The starting design was a nanobody modelled against a cysteine-rich CPCC domain-containing protein from Mesorhizobium, which it contacted mainly through its CDR3 loop.

Target sequence: MHDRTACLACGKPLDDGAPTYPDVSGTLGECCAPTYDMLLEDGDACAFVDLDSGEPLSVAERRAIYDEHIAAGGRPTDSMARR

Starting nanobody: EVQLLESGGGLVQPGGSLRLSCAASGFKVKYRVMSWVRQAPGKGPEWVSGIDPLNGSTYYADSVQGRFTISRDNSKNTLYLQMNSLRAEDTAVYYCARHWKLIKDGGFVGLREDSRGQGTLVTVSS

With each chain numbered sequentially, binder Lys101 and Ile103 formed backbone hydrogen bonds with target Ala47, Val49 and Leu51. Binder Lys104 made a salt bridge with target Asp52, while binder Phe108 lay among target Leu28, Ala33, Pro34 and Met80. CDR1, CDR2 and the framework added further contacts.

All structures and effects came from comparing computed models of the interface, and none was measured. Each variant was built on and compared with the template, meaning the best design up to that point.

## Variant 1: position 102

Changing leucine 102 to histidine caused a large predicted loss of affinity. The CDR3 leucine had rested against target Val49 and Leu51, whereas the variant could not be placed reliably. A polar, rigid ring may have suited this nonpolar patch poorly. The starting design remained the template.

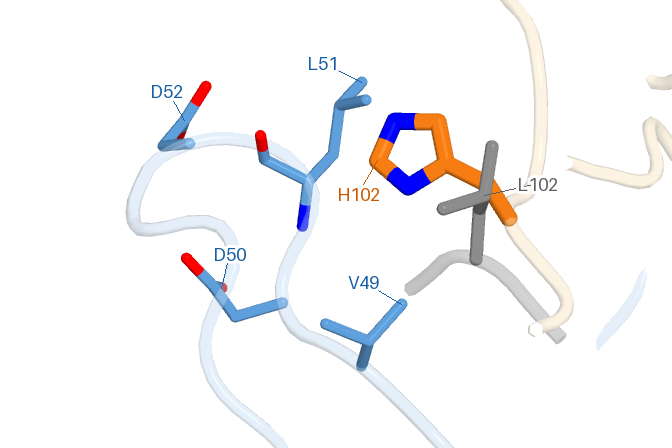
Leucine 102 (gray) to histidine (orange), overlaid on the template's pose, with target Val49, Leu51 and Asp52 (blue). Here and below, any dashes link polar atoms that lie close in one sampled model; the text follows the consensus of the predictions, so the two can differ.

## Variant 2: positions 31 and 101

Tyrosine 31 to phenylalanine, with lysine 101 to valine, left predicted affinity about level. The pose shifted, and CDR1 residue 31 moved from target Asp44 and Ala45 to Gly43. Valine lost target Pro34 but kept Phe48 and both backbone hydrogen bonds, which need no particular side chain. Neither substitution was retained.

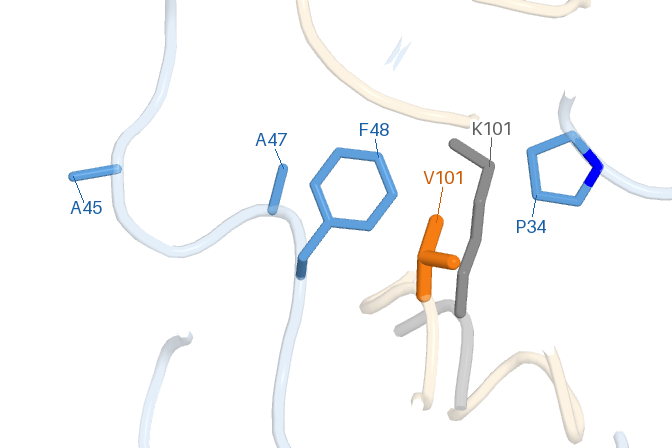
Lysine 101 to valine, with target Pro34, Ala47 and Phe48.

## Variant 3: position 102

Leucine 102 to glutamate was computed to be roughly neutral and was not kept. Glutamate still touched target Val49 and Leu51, presumably through its methylene groups. This suggested that histidine's difficulty had been shape more than polarity.

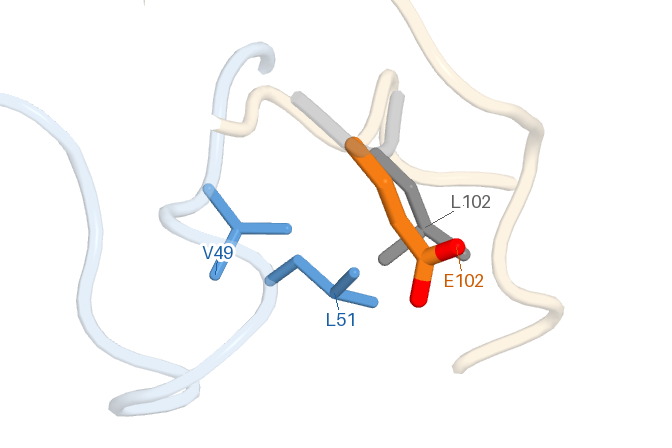
Leucine 102 to glutamate, beside target Val49 and Leu51.

## Variant 4: positions 59 and 102

The variant combining tyrosine 59 to asparagine with leucine 102 to tyrosine severely underperformed in silico and was dropped. In the template, CDR2 Tyr59 had covered target Ala9 and Cys10 and hydrogen-bonded to the Cys10 backbone. No dependable pose emerged for the variant. Removing that tyrosine, placing another ring at 102, or both could have been responsible.

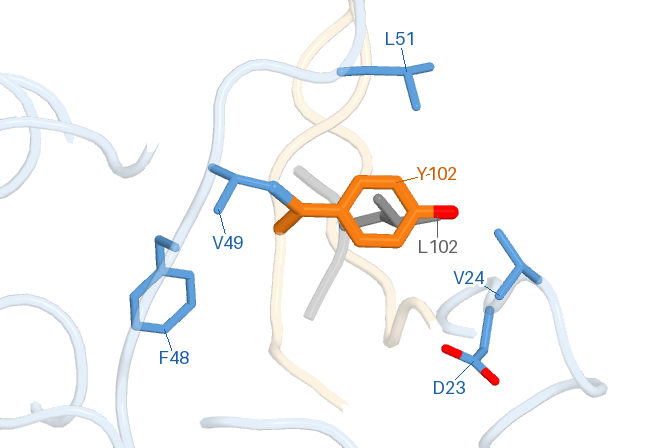
Leucine 102 to tyrosine, with target Asp23, Val24, Val49 and Leu51.

## Variant 5: position 108

Predicted affinity fell sharply on changing phenylalanine 108 to glutamate, so the template stood. The CDR3 ring had nestled among target Leu28, Ala33, Pro34 and Met80, and without it the nanobody's placement became uncertain. A carboxylate is costly to remove from water, and this hydrophobic pocket probably offered little in return.

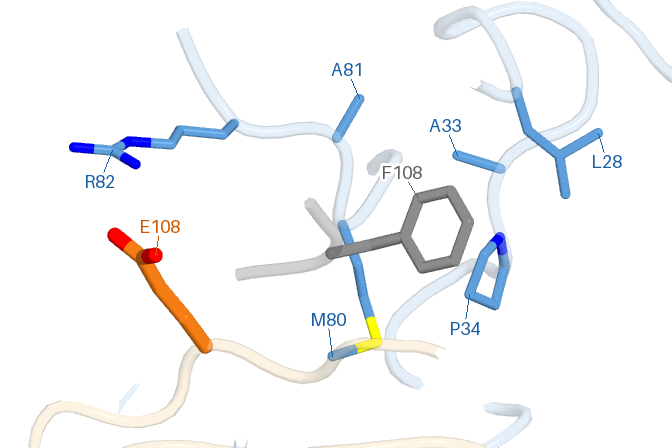
Phenylalanine 108 to glutamate, overlaid on the template's pose, with target Leu28, Ala33, Pro34 and Met80.

## Variant 6: position 109

With valine 109 changed to glycine, the nanobody was expected to be a much weaker binder. Valine had leaned on target Arg82, and the variant yielded no trustworthy pose. Glycine removes a side chain and frees the backbone, so it may also have loosened the loop presenting binder Phe108. Valine stayed.

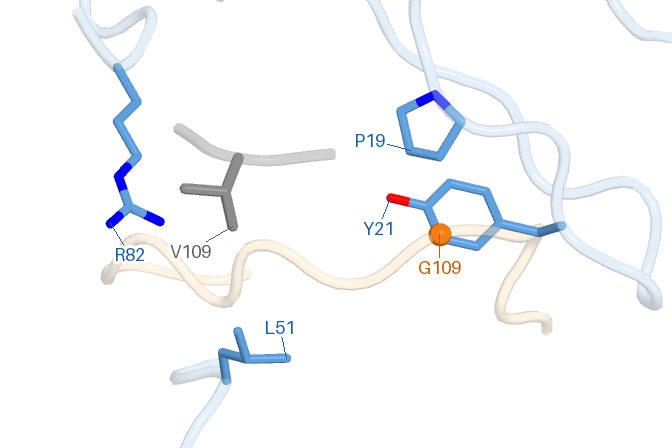
Valine 109 to glycine, overlaid on the template's pose, near target Tyr21, Leu51 and Arg82.

## Variant 7: positions 52 and 101

Aspartate 52 to phenylalanine and lysine 101 to phenylalanine together produced a predicted gain. In the binder's CDR2, aspartate had only grazed target Ala9, whereas phenylalanine reached target Leu28. Binder Phe101 kept the backbone hydrogen bonds and the contacts with target Pro34 and Phe48, and added Met38.

Both substitutions replaced a charge with a ring beside nonpolar target residues. Better hydrophobic burial was a plausible explanation, although neither could be credited alone. This variant became the template.

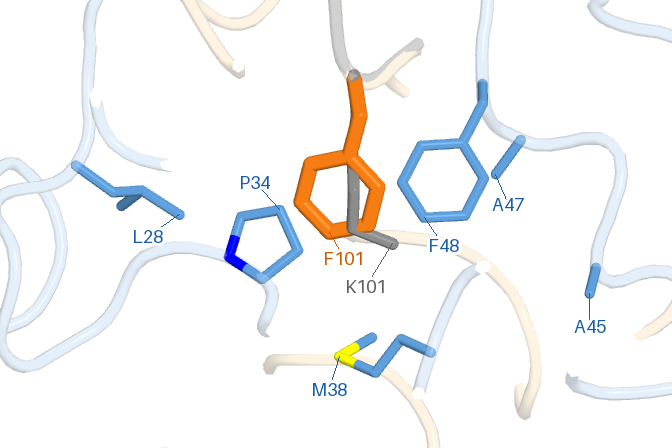
Lysine 101 to phenylalanine, with target Pro34, Met38 and Phe48.

## Variant 8: position 111

Leucine 111 to histidine made little difference to predicted affinity and was set aside. This CDR3 position still touched target Leu28 but lost the backbone hydrogen bonds it had made to target Ser25 and Gly26 in the new template. Other contacts came and went, perhaps balancing out.

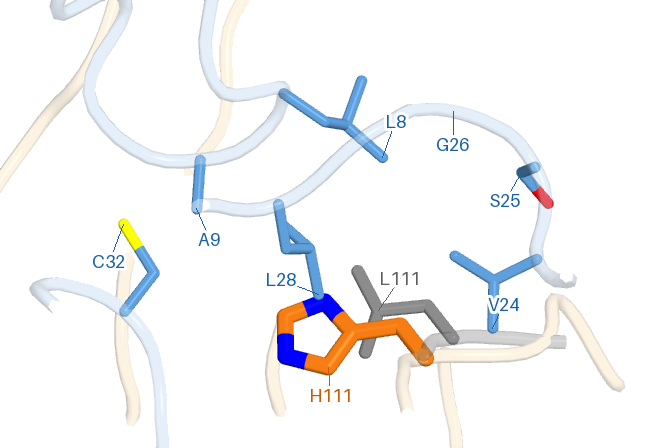
Leucine 111 to histidine, near target Ser25, Gly26 and Leu28.

## Variant 9: positions 31 and 110

Tyrosine 31 to threonine plus glycine 110 to asparagine performed on a par with the template in silico. Threonine preserved the contact with target Asp44. Where glycine had barely reached the target, asparagine met Val24 and Thr27 and hydrogen-bonded to the Gly26 backbone. A new hydrogen bond often just replaces one to water, which may explain the tie. Neither was carried forward.

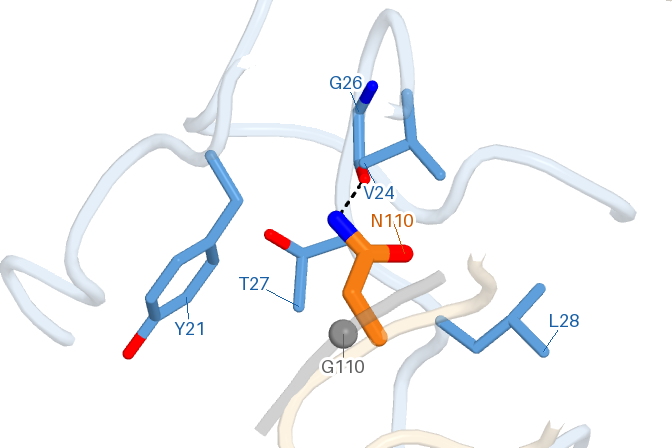
Glycine 110 to asparagine, with target Val24, Gly26 and Thr27.

## Variant 10: position 52

Predicted affinity held steady when binder phenylalanine 52 was changed to leucine. The side chain traded target Leu28 for Ala9 and Cys32, suggesting that this area could accommodate more than one hydrophobic shape. The template kept phenylalanine.

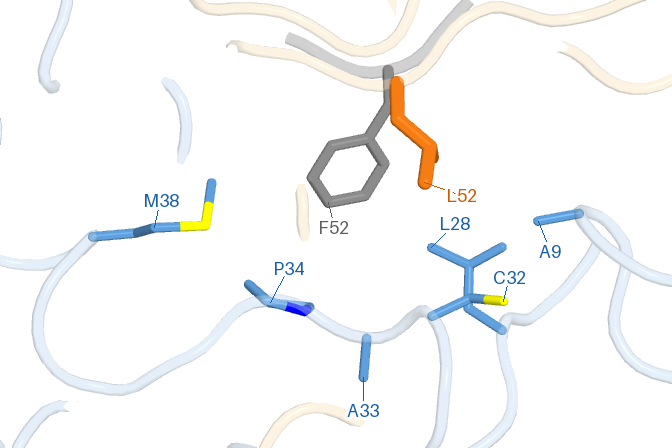
Phenylalanine 52 to leucine, among target Ala9, Leu28 and Cys32.

## Variant 11: position 31

Tyrosine 31 to glutamate brought neither a predicted gain nor a loss, and was not adopted. Both side chains contacted target Asp44. Two neighboring acids might have repelled each other, but exposure to water possibly softened that effect.

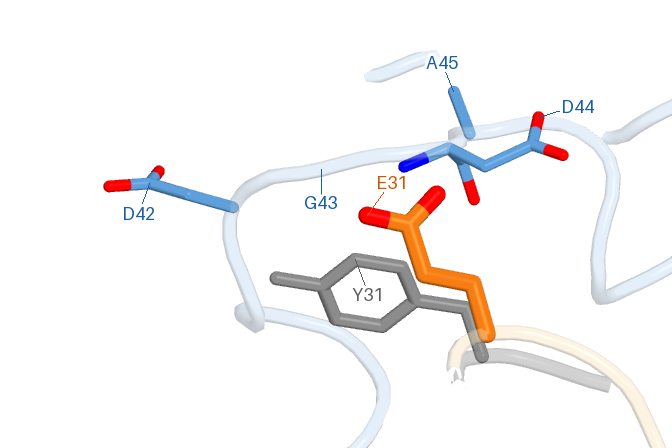
Tyrosine 31 to glutamate, near target Asp42, Gly43 and Asp44.

## Variant 12: positions 28 and 101

Lysine 28 to serine, paired with phenylalanine 101 to tryptophan, was expected to bind about as well as the template. CDR1 residue 28 lost its backbone hydrogen bond to target Asp44. Tryptophan touched the same target Pro34, Met38 and Phe48 as phenylalanine, so the larger ring found no new partner. The template was unchanged.

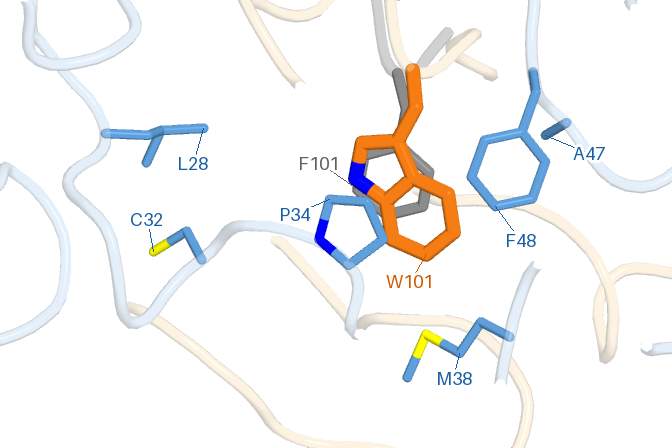
Phenylalanine 101 to tryptophan, with target Pro34, Met38 and Phe48.

## Variant 13: positions 101 and 112

Phenylalanine 101 to valine with arginine 112 to threonine was computed to be unfavorable and was discarded. Valine maintained the backbone hydrogen bonds but fell short of target Met38. Arginine had brushed target Asp23, Ser25 and Leu51, while threonine made no lasting contact. Losing the ring's reach was a likely cause, consistent with valine roughly matching lysine in variant 2, but an effect from position 112 could not be excluded.

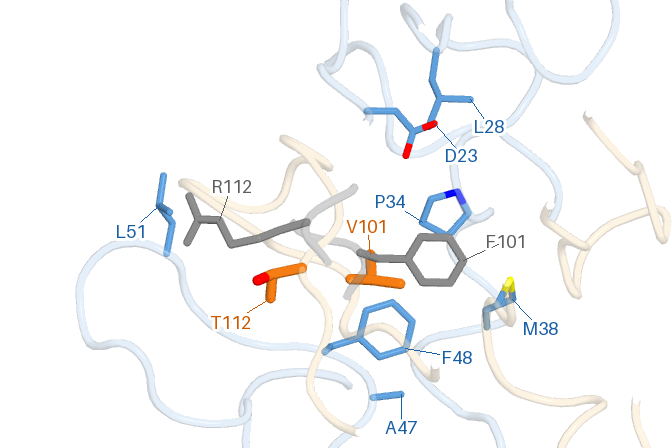
Phenylalanine 101 to valine and arginine 112 to threonine, with target Asp23, Pro34, Met38 and Phe48.

## Variant 14: positions 54 and 111

Leucine 54 to tyrosine and leucine 111 to valine scarcely moved predicted affinity, and neither was kept. The CDR2 tyrosine retained target Glu41 and added Met38. Valine, like histidine earlier, stayed on target Leu28 without the hydrogen bonds to Ser25 and Gly26.

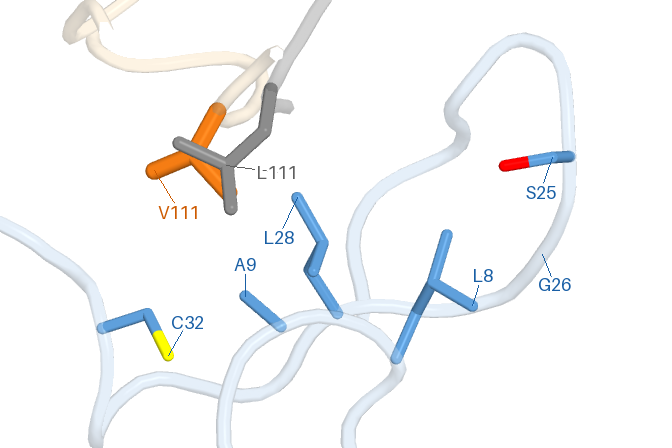
Leucine 111 to valine, near target Ser25, Gly26 and Leu28.

## Variant 15: position 32

Predicted affinity rose on changing arginine 32 to phenylalanine. Both CDR1 side chains lay against target Ala47, whose methyl group may have suited a nonpolar ring better than a charged group. The benefit could also have been indirect, since binder Tyr31 regained target Ala45 and binder His99 formed a hydrogen bond to target Ser25. Phe32 joined the template.

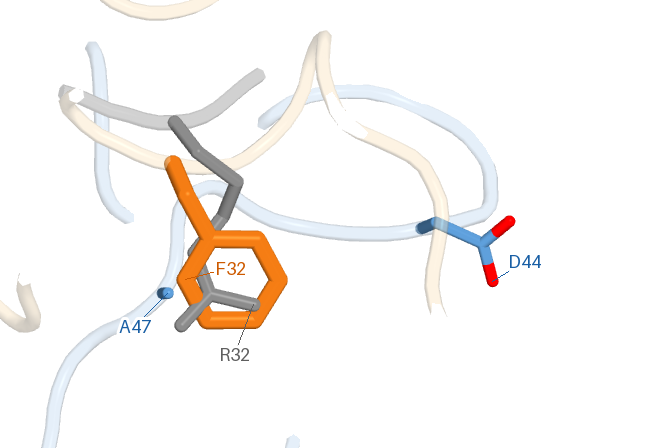
Arginine 32 to phenylalanine, beside target Asp44 and Ala47.

## Variant 16: position 113

Glutamate 113 to glutamine was essentially neutral in silico and was not taken up. Both residues hydrogen-bonded to target Ser25 through the CDR3 backbone, which probably explained why the side chain's charge mattered little.

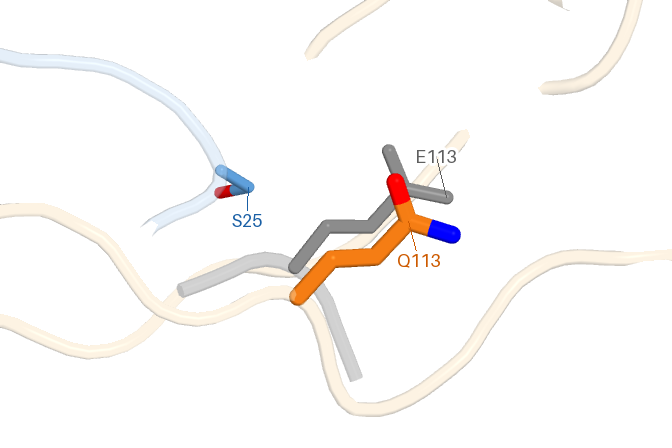
Glutamate 113 to glutamine, beside target Ser25.

## Variant 17: position 106

Changing glycine 106 to methionine left predicted affinity much as it was. The CDR3 glycine had only skimmed the target, whereas methionine reached target Ile65 and Glu68. The cost of ordering a flexible side chain may have offset that extra contact. Glycine remained.

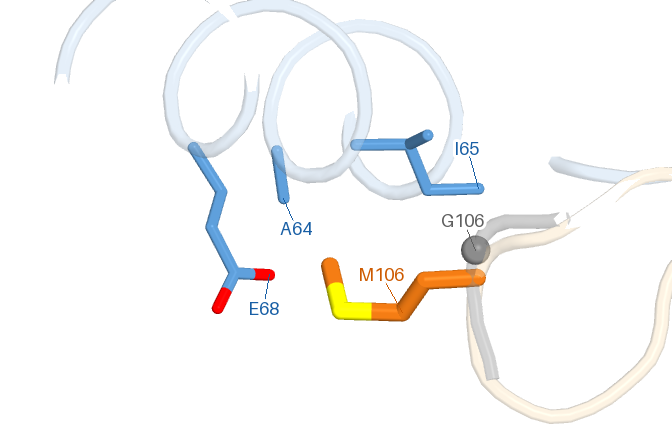
Glycine 106 to methionine, with target Ala64, Ile65 and Glu68.

## Variant 18: position 100

Tryptophan 100 to valine outperformed the template in silico and was carried forward. The smaller CDR3 residue kept target Ala47 and Val49 but gave up Phe48 and Pro56, so its own contacts did not explain the result. Elsewhere, binder Phe52 moved from target Leu28 to Cys32, and binder Pro53 and Leu54 gained target Met38, although the His99 hydrogen bond disappeared. Removing bulk may have let CDR2 settle more closely, and valine also favors the extended backbone used in strand pairing.

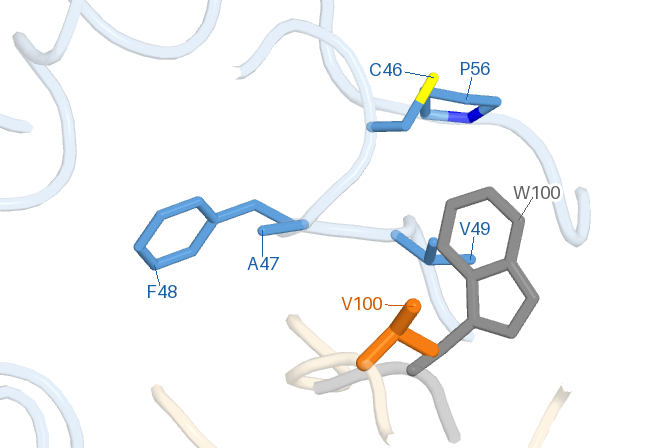
Tryptophan 100 to valine, with target Ala47, Phe48, Val49 and Pro56.

## The resulting design

Variant 18 was the best overall. It carried aspartate 52 to phenylalanine, lysine 101 to phenylalanine, arginine 32 to phenylalanine and tryptophan 100 to valine. It was expected to be a far stronger binder than the starting design, although confidence in its modelled interface was only moderate.

Final nanobody: EVQLLESGGGLVQPGGSLRLSCAASGFKVKYFVMSWVRQAPGKGPEWVSGIFPLNGSTYYADSVQGRFTISRDNSKNTLYLQMNSLRAEDTAVYYCARHVFLIKDGGFVGLREDSRGQGTLVTVSS

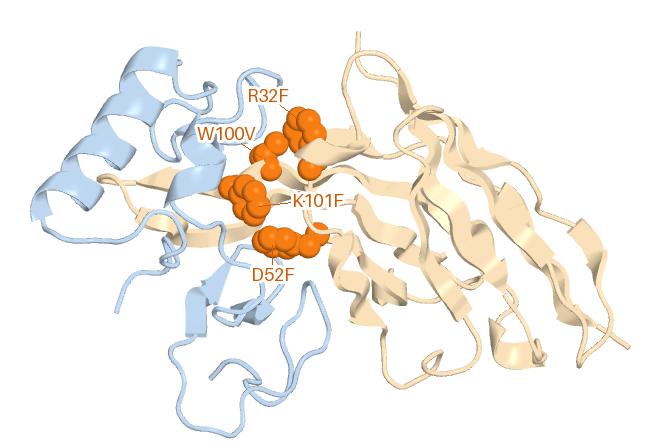
The final complex, with the target pale blue, the binder pale orange and the side chains that differ from the start as orange spheres.

The predictions favored a binder whose residues 101 and 103 paired their backbones with target Ala47, Val49 and Leu51, surrounded by hydrophobic side chains. These included an aromatic ring at 101 reaching target Met38, phenylalanine at 32, phenylalanine or leucine at 52, and compact valine rather than tryptophan at 100. Binder Phe108 filled the pocket between target Leu28 and Met80, with binder Val109 beside it. The Ile103 side chain and the Lys104 salt bridge also remained in the final interface, but were never varied.

The predictions argued against glutamate at 108, glycine at 109, and histidine or possibly other rings at 102, where leucine and glutamate both served. Binder positions 31, 106, 110, 111 and 113 tolerated the substitutions tried, but even added contacts there brought no predicted gain.